# Shaping a minibinder against cytidylate kinase

The target is cytidylate kinase from Cyclonatronum, possibly just one domain of the protein. The binding site is mostly helical, mixing greasy and charged side chains, with loops along its edges. Our binder has 84 residues and three helices.

Target sequence: MISKLTPKNTRSIADYVKEIKETNRLRSGSTLDHPFPTITISREFGCGGYPLAEELVKRLSTKDQKWLLYSRELILDIAKETDLNLELFNESAKSGGSKLFQDLQELLGVAPSDFTRYKLLAQNVRIIGDQGNAVILGAGASILAQKETHFFNVRITGSFNFRVSRVARKLGISRYEAEKMVAEKTDERLEFIQSFSKHDISDPGLYHMVLRNDHFETEHMADLIIEGMKKMNLI

Starting binder: SKEFSPELMANLKDVVEIIDLGDFVVQDMKIDEKKQKQVKKLVKKYFEPAKKDFLKLAKKEGFDAEKFEKELDELFEYGLKPRQ

Modelled complex:
Amino acid sequence: MISKLTPKNTRSIADYVKEIKETNRLRSGSTLDHPFPTITISREFGCGGYPLAEELVKRLSTKDQKWLLYSRELILDIAKETDLNLELFNESAKSGGSKLFQDLQELLGVAPSDFTRYKLLAQNVRIIGDQGNAVILGAGASILAQKETHFFNVRITGSFNFRVSRVARKLGISRYEAEKMVAEKTDERLEFIQSFSKHDISDPGLYHMVLRNDHFETEHMADLIIEGMKKMNLI
Amino acid sequence: SKEFSPELMANLKDVVEIIDLGDFVVQDMKIDEKKQKQVKKLVKKYFEPAKKDFLKLAKKEGFDAEKFEKELDELFEYGLKPRQ
């Protein structure tokens, strides 16, 4: 092996690929030996996802390590901004990747904008997880994080009556209106993500922990989640 | 060690983009076995020419193109194989 006697380059393709991916992540620290953990919270409609997420951020934040809450709305705003930039870029580019993207859309029978958004949401969840110290509420993040090892995935559920009572109280609407809303929203939650990934959001196999919100107060659910993360050596 | 030229790095980025898109579809969009085969075939249609262009330039710039070819083929097979 003459190349071993004159070592011009010992780097593998994997080394160069790692460099490419680090550049694409805006040079944030995604190569940590001990990546900081991220919590995802999936909830049945009407459960107290936001109170739980806020409690976790509050408890886990320290002077030196701040935790951030990422809502569905924030992640969608990031995805929309990225989608606009990609569409402007793709109109001027004729790369093999752009042609492949179009052919895949046709093969899979998906709308181009939806395919782009799904891919970008998955990338954004990964970027947030690479930074760590984050709680991601909704947006199908538990589904999108299934390949990641530094995520702690939680689903909270509640009886129909519990969820109806909570919605009626929070929105100041009649029980009848709340019942209709809960029934309708239970079937449509995360339809966008659900239609692409084929994962069933209600499948307990997607989560490290599934908690009954009608049986556990927010503070108790936070206690259990933090203890679970400690037992997994995530914190 | 030896840095890639900007052109060589751009060619590698094209190959990686093709693999990454195929990997995303195969891993995150649970599709049946027939569709998986169709996706792999379609991705390979774009992968092979991009790989050839990269390897040609890599060889011209003094890199071990034979080594890189094996590594890229392994990366493609790994990315396009469904994983649990």

Every structure and every effect on binding here is calculated by a prediction model, and none is measured. Each mutant is built on and compared with the working design, the best one so far.

## The first two helices and the loop between them

What happens when the binder takes Glu17 to Lys and Lys30 to Phe? The calculation favors the pair, which becomes the working design. Lys17 keeps the contact with target Gly97, reaches Ala93 and hydrogen-bonds to the Asn90 backbone. Lys30 lay against target Lys198, whereas Phe30 settles among Ile143, Leu144, Gln146 and His199 and bonds backbone to backbone with Lys198. Either replacement could be responsible.

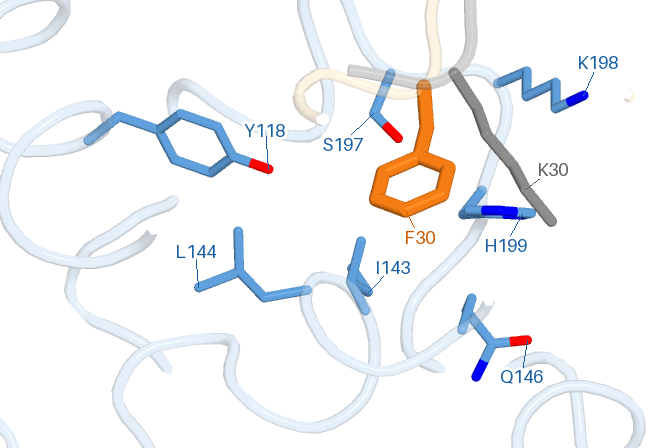
Lys30 to Phe near target Ile143, Leu144 and His199, with the old binder laid onto the new pose, the old side chain gray, the new one orange and target residues blue. The close-ups each come from a single predicted structure, whose polar contacts are dashed; the text follows the consensus of the predictions, so the two can differ.

How does Val39 to Met fare in the binder's second helix? It is favored and carried forward. Valine touches only target Leu104, while methionine also reaches Leu107 and Leu108. A long, flexible, nonpolar chain probably suits this leucine patch, though the binder also shifts its pose.

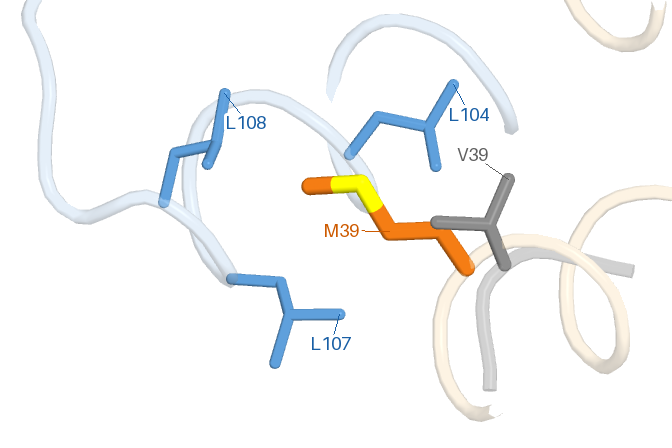
Val39 to Met beside target Leu104, Leu107 and Leu108.

What about Asp28 to Phe, at the end of the first helix? The calculation disfavors it. The backbone hydrogen bond to target Tyr118 and the contact with Ala122 survive, but a salt bridge to Arg126 becomes plain packing. The pose shifts, and binder Phe30 loses target Ile143.

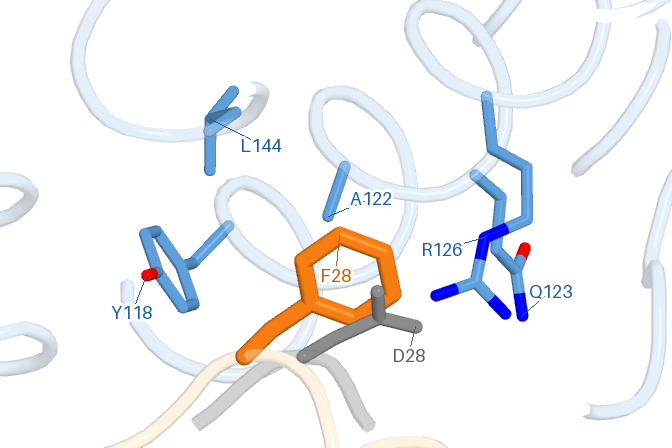
Asp28 to Phe near target Tyr118, Ala122 and Arg126.

And Asp28 to Phe together with Gln27 to Asn? This mutant is favored, and both replacements join the working design. Phe28 now reaches target Leu144 as well as Ala122 and Arg126. Asn27, like the glutamine before it, only grazes the target. The shorter neighbor may let the ring seat better, but Asn27 is never tested alone.

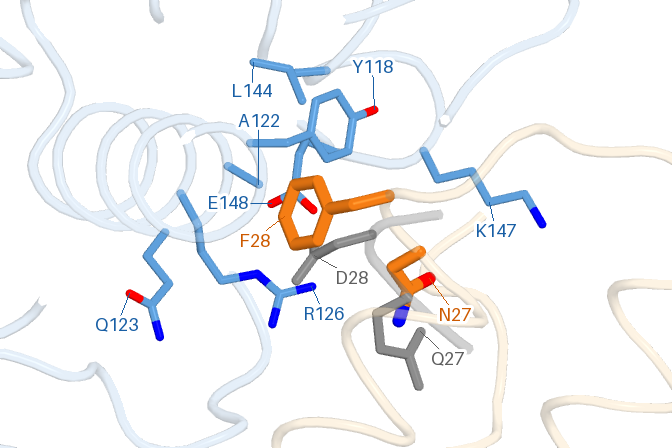
Gln27 to Asn and Asp28 to Phe near target Ala122, Arg126, Leu144 and Lys147.

## The second and third helices

What do Tyr46 to Lys and Glu71 to Val do to the binder? Together they are disfavored. Tyr46 covers target Gly96, Lys99, Leu100 and Asp103 and hydrogen-bonds to that aspartate, while lysine keeps only Leu100. Glu71 rests on target Ser12 and Ile13 and bonds to the Ile13 backbone, while valine finds no stable partner. The two losses cannot be weighed separately.

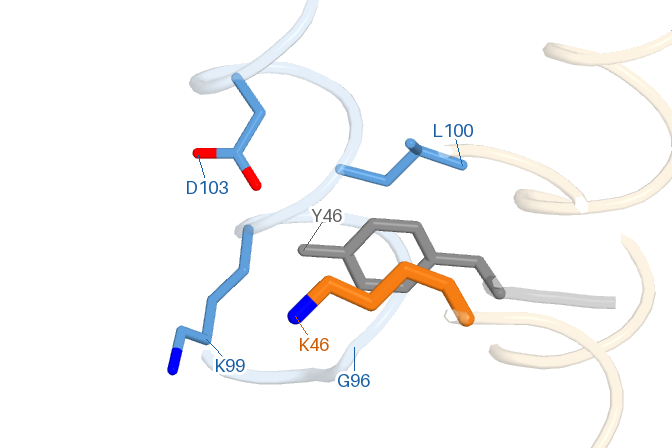
Tyr46 to Lys beside target Gly96, Lys99, Leu100 and Asp103.

## Around the connecting loop

How does the binder take Phe30 to Val? The calculation strongly disfavors it. In the working design, the ring contacts target Ile143, Gln146, Lys147, Ser197 and His199, and its backbone bonds to Phe196 and Lys198. Valine retains just His199, which suggests that a large side chain helps hold the loop's backbone in place.

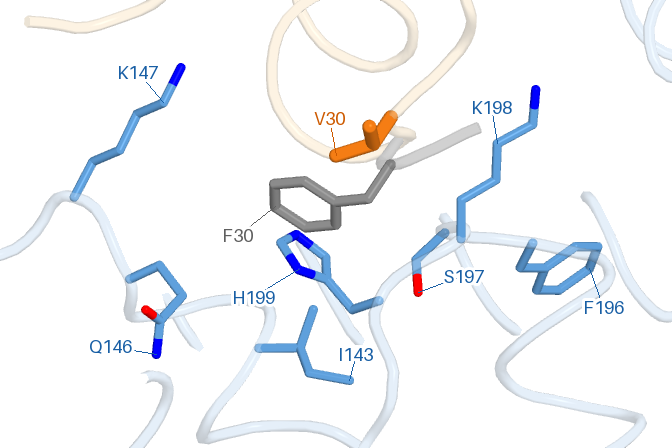
Phe30 to Val near target Ile143, Gln146 and His199.

What if Phe28 to Asn comes with Phe30 to Pro? This pair is heavily disfavored. Asn28 adds hydrogen bonds to target Arg126 and the Ala122 backbone but gives up Leu144. Pro30 touches only Tyr118 and Ser197 and loses both backbone bonds. Proline has no amide hydrogen to donate, which may contribute, but two rings are removed at once.

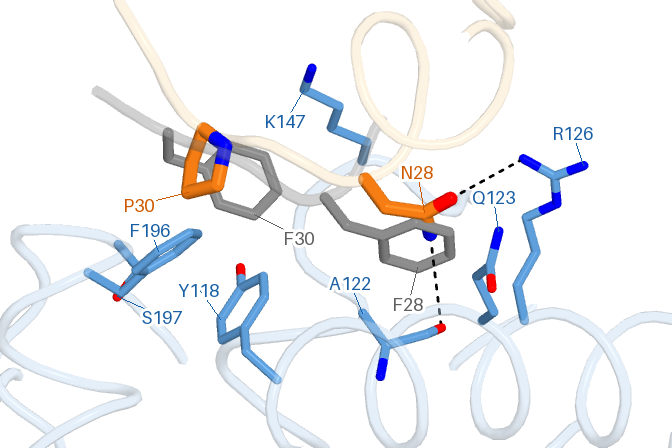
Phe28 to Asn and Phe30 to Pro near target Tyr118, Ala122, Arg126 and Ser197.

Where does Phe30 to Leu land? It is disfavored, though less severely than valine. Leucine keeps target Ile143, His199 and the backbone bond to Lys198, so it seems to do part of the ring's job.

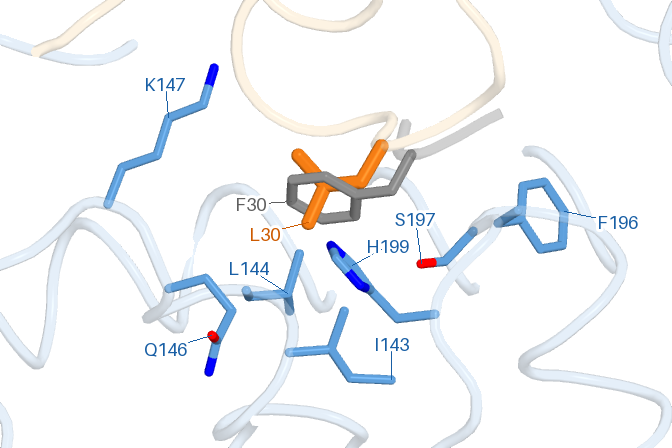
Phe30 to Leu near target Ile143, Gln146 and His199.

## The N-terminal loop and the wider contact face

What comes of Phe4 to Tyr near the binder's N-terminus? The calculation disfavors the added hydroxyl. Phenylalanine lies against target Ile13 and Tyr16, while tyrosine merely brushes Arg11 and Ile13. Binder Lys2 also loses its backbone bond to Tyr16, but that happens with many distant replacements too, so it explains little.

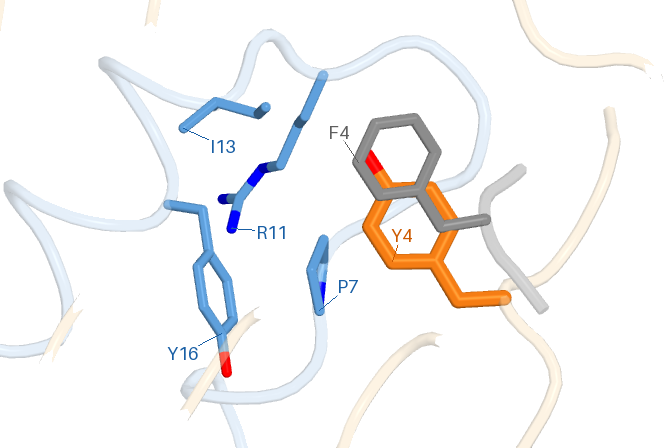
Phe4 to Tyr near target Arg11, Ile13 and Tyr16.

How do Asp23 to Trp and Phe30 to Ile perform together? The mutant is disfavored. Binder position 23 trades a salt bridge to target Arg126 for packing against Asn24 and Arg27, and Ile30 only skims Phe196 and Ser197. That fits the other losses at position 30, although the tryptophan's share is unknown.

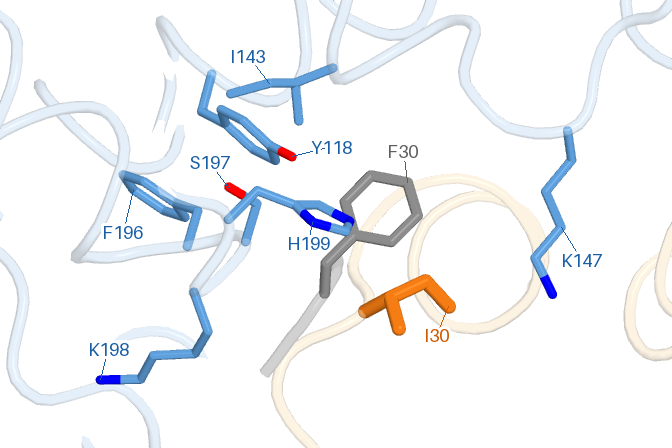
Phe30 to Ile near target Ile143, Phe196, Ser197 and His199.

What does Gln38 to Met do in the second helix? It is disfavored, even though methionine packs against target Leu107, which glutamine hardly reaches. The local contacts do not explain this result.

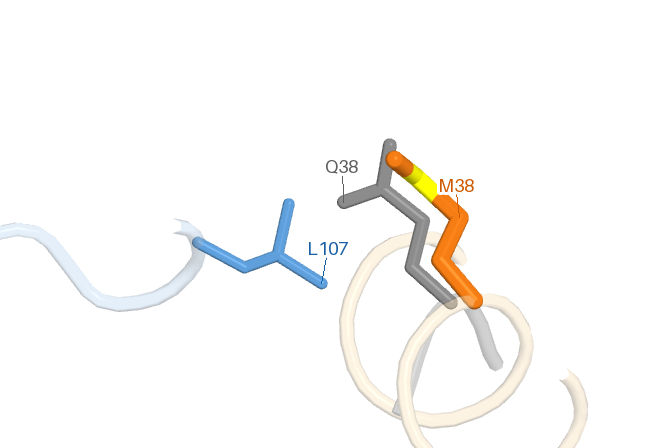
Gln38 to Met beside target Leu107.

What about Asp20 to Tyr in the first helix? The calculation disfavors it by a wide margin. Aspartate forms a salt bridge with target Lys119, whereas tyrosine makes only glancing contact with Leu88, and the pose shifts. Lost charge pairing and added bulk are both plausible causes.

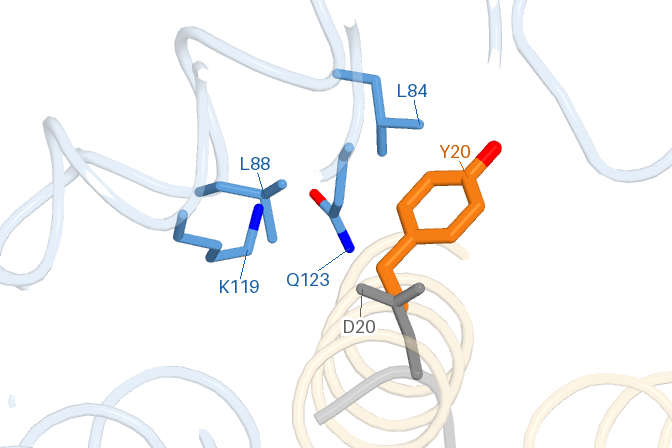
Asp20 to Tyr near target Leu88 and Lys119.

## Facing the target's leucines and aromatic rings

How is Leu42 to Phe received? It is strongly disfavored. Binder Leu42 touches target Leu100 and Asp103, while the ring leaves Leu100 for Leu104 and Leu107, keeping Asp103. Binder Asp14 also loses its hold on target Gly96, so the bulkier side chain may disturb how the helices sit.

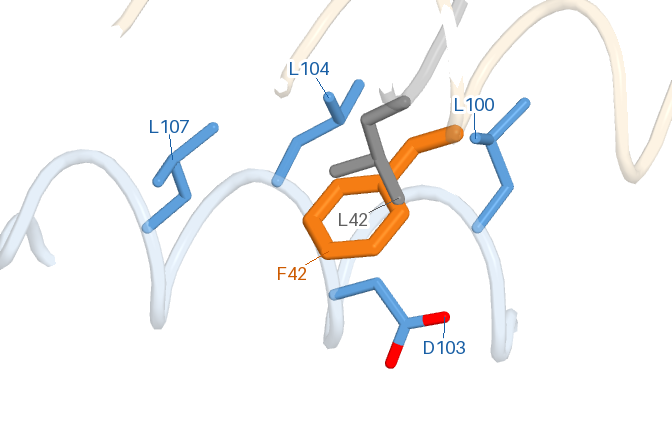
Leu42 to Phe beside target Leu100, Asp103, Leu104 and Leu107.

And Phe24 to Leu, in the first helix? The calculation favors it, and it enters the working design. Leucine keeps target Phe115, Tyr118 and Lys119, giving up Ala122. Binder Met29 gains Phe115, binder Leu42 gains Leu104, and binder Asp20 switches its salt bridge from target Lys119 to Lys21. A smaller side chain may let its neighbors settle closer.

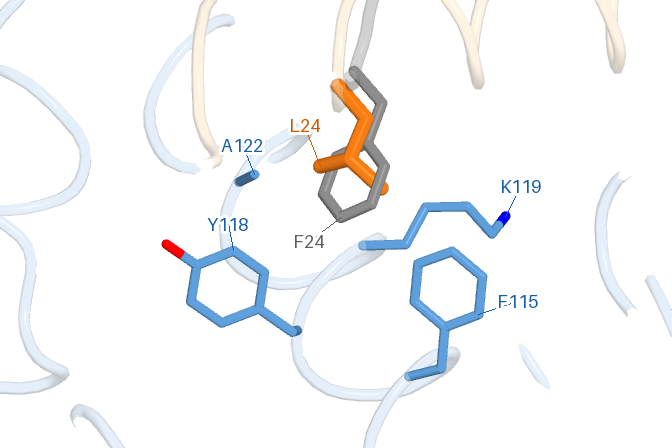
Phe24 to Leu beside target Phe115, Tyr118, Lys119 and Ala122.

What follows from Leu21 to Ile in the binder? This mutant is sharply disfavored. Leucine touches target Leu100, Phe101 and Leu104, but isoleucine reaches only Leu100, and binder Val25 loses Leu104 too. The two are isomers, so branching closer to the backbone is the likely problem.

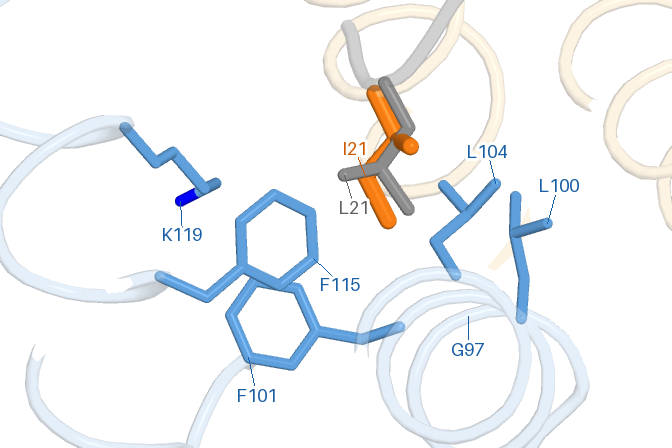
Leu21 to Ile near target Leu100, Phe101 and Leu104.

What about Met39 to Gln with Lys67 to Tyr? The calculation strongly disfavors the combination. Polar glutamine has only a tenuous hold on target Leu104, Leu107 and Leu108, all of which methionine covers. Binder position 67, in the third helix, is marginal before and after, near target Arg11 and Ser12 and then Pro7. Position 39 is the likelier cause, though it is not isolated.

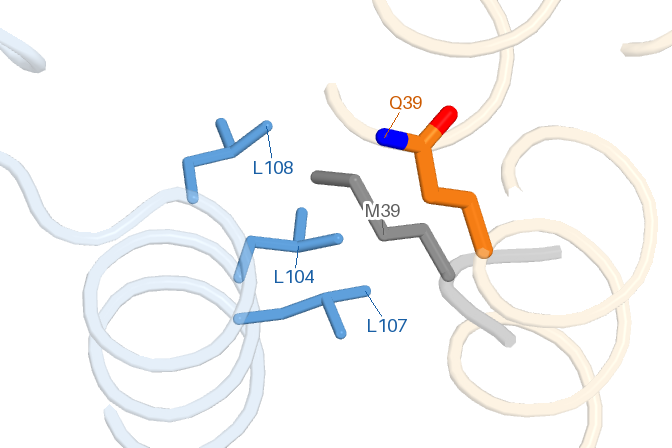
Met39 to Gln beside target Leu104, Leu107 and Leu108.

## What this target wants

The best design carries Glu17 to Lys, Phe24 to Leu, Gln27 to Asn, Asp28 to Phe, Lys30 to Phe and Val39 to Met. The calculation favors it greatly over the start and is confident in its predicted interface.

Final binder: SKEFSPELMANLKDVVKIIDLGDLVVNFMFIDEKKQKQMKKLVKKYFEPAKKDFLKLAKKEGFDAEKFEKELDELFEYGLKPRQ

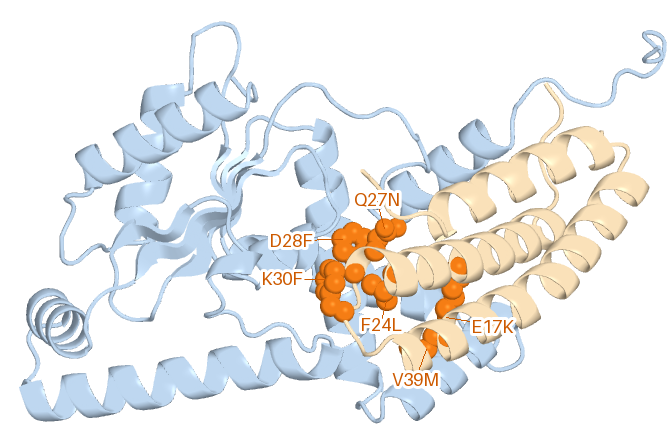
The final complex, with the target pale blue, the binder pale orange and side chains that differ from the start as orange spheres.

The predictions favor nonpolar side chains of the right shape against the target's Leu100 to Leu108 stretch: leucine at binder positions 21 and 42, and methionine at 39. Leucine also beats phenylalanine at 24, facing target Phe115 and Tyr118. Position 30 prefers phenylalanine, with its ring by target Ile143 and His199 and its backbone bonded to Phe196 and Lys198. Phenylalanine at 28 is favored only alongside Asn27.

Elsewhere, the predictions support keeping binder Phe4 against target Tyr16, and Asp20 near a target lysine. Binder Asp23, Tyr46 and Glu71 also look worth keeping for their polar bonds, though each is changed only within a pair.

They argue against smaller side chains at 30, isoleucine at 21, phenylalanine at 42, tyrosine at 4 or 20, methionine at 38 and probably a polar residue at 39. On this surface, extra greasy contact alone does not ensure better predicted binding.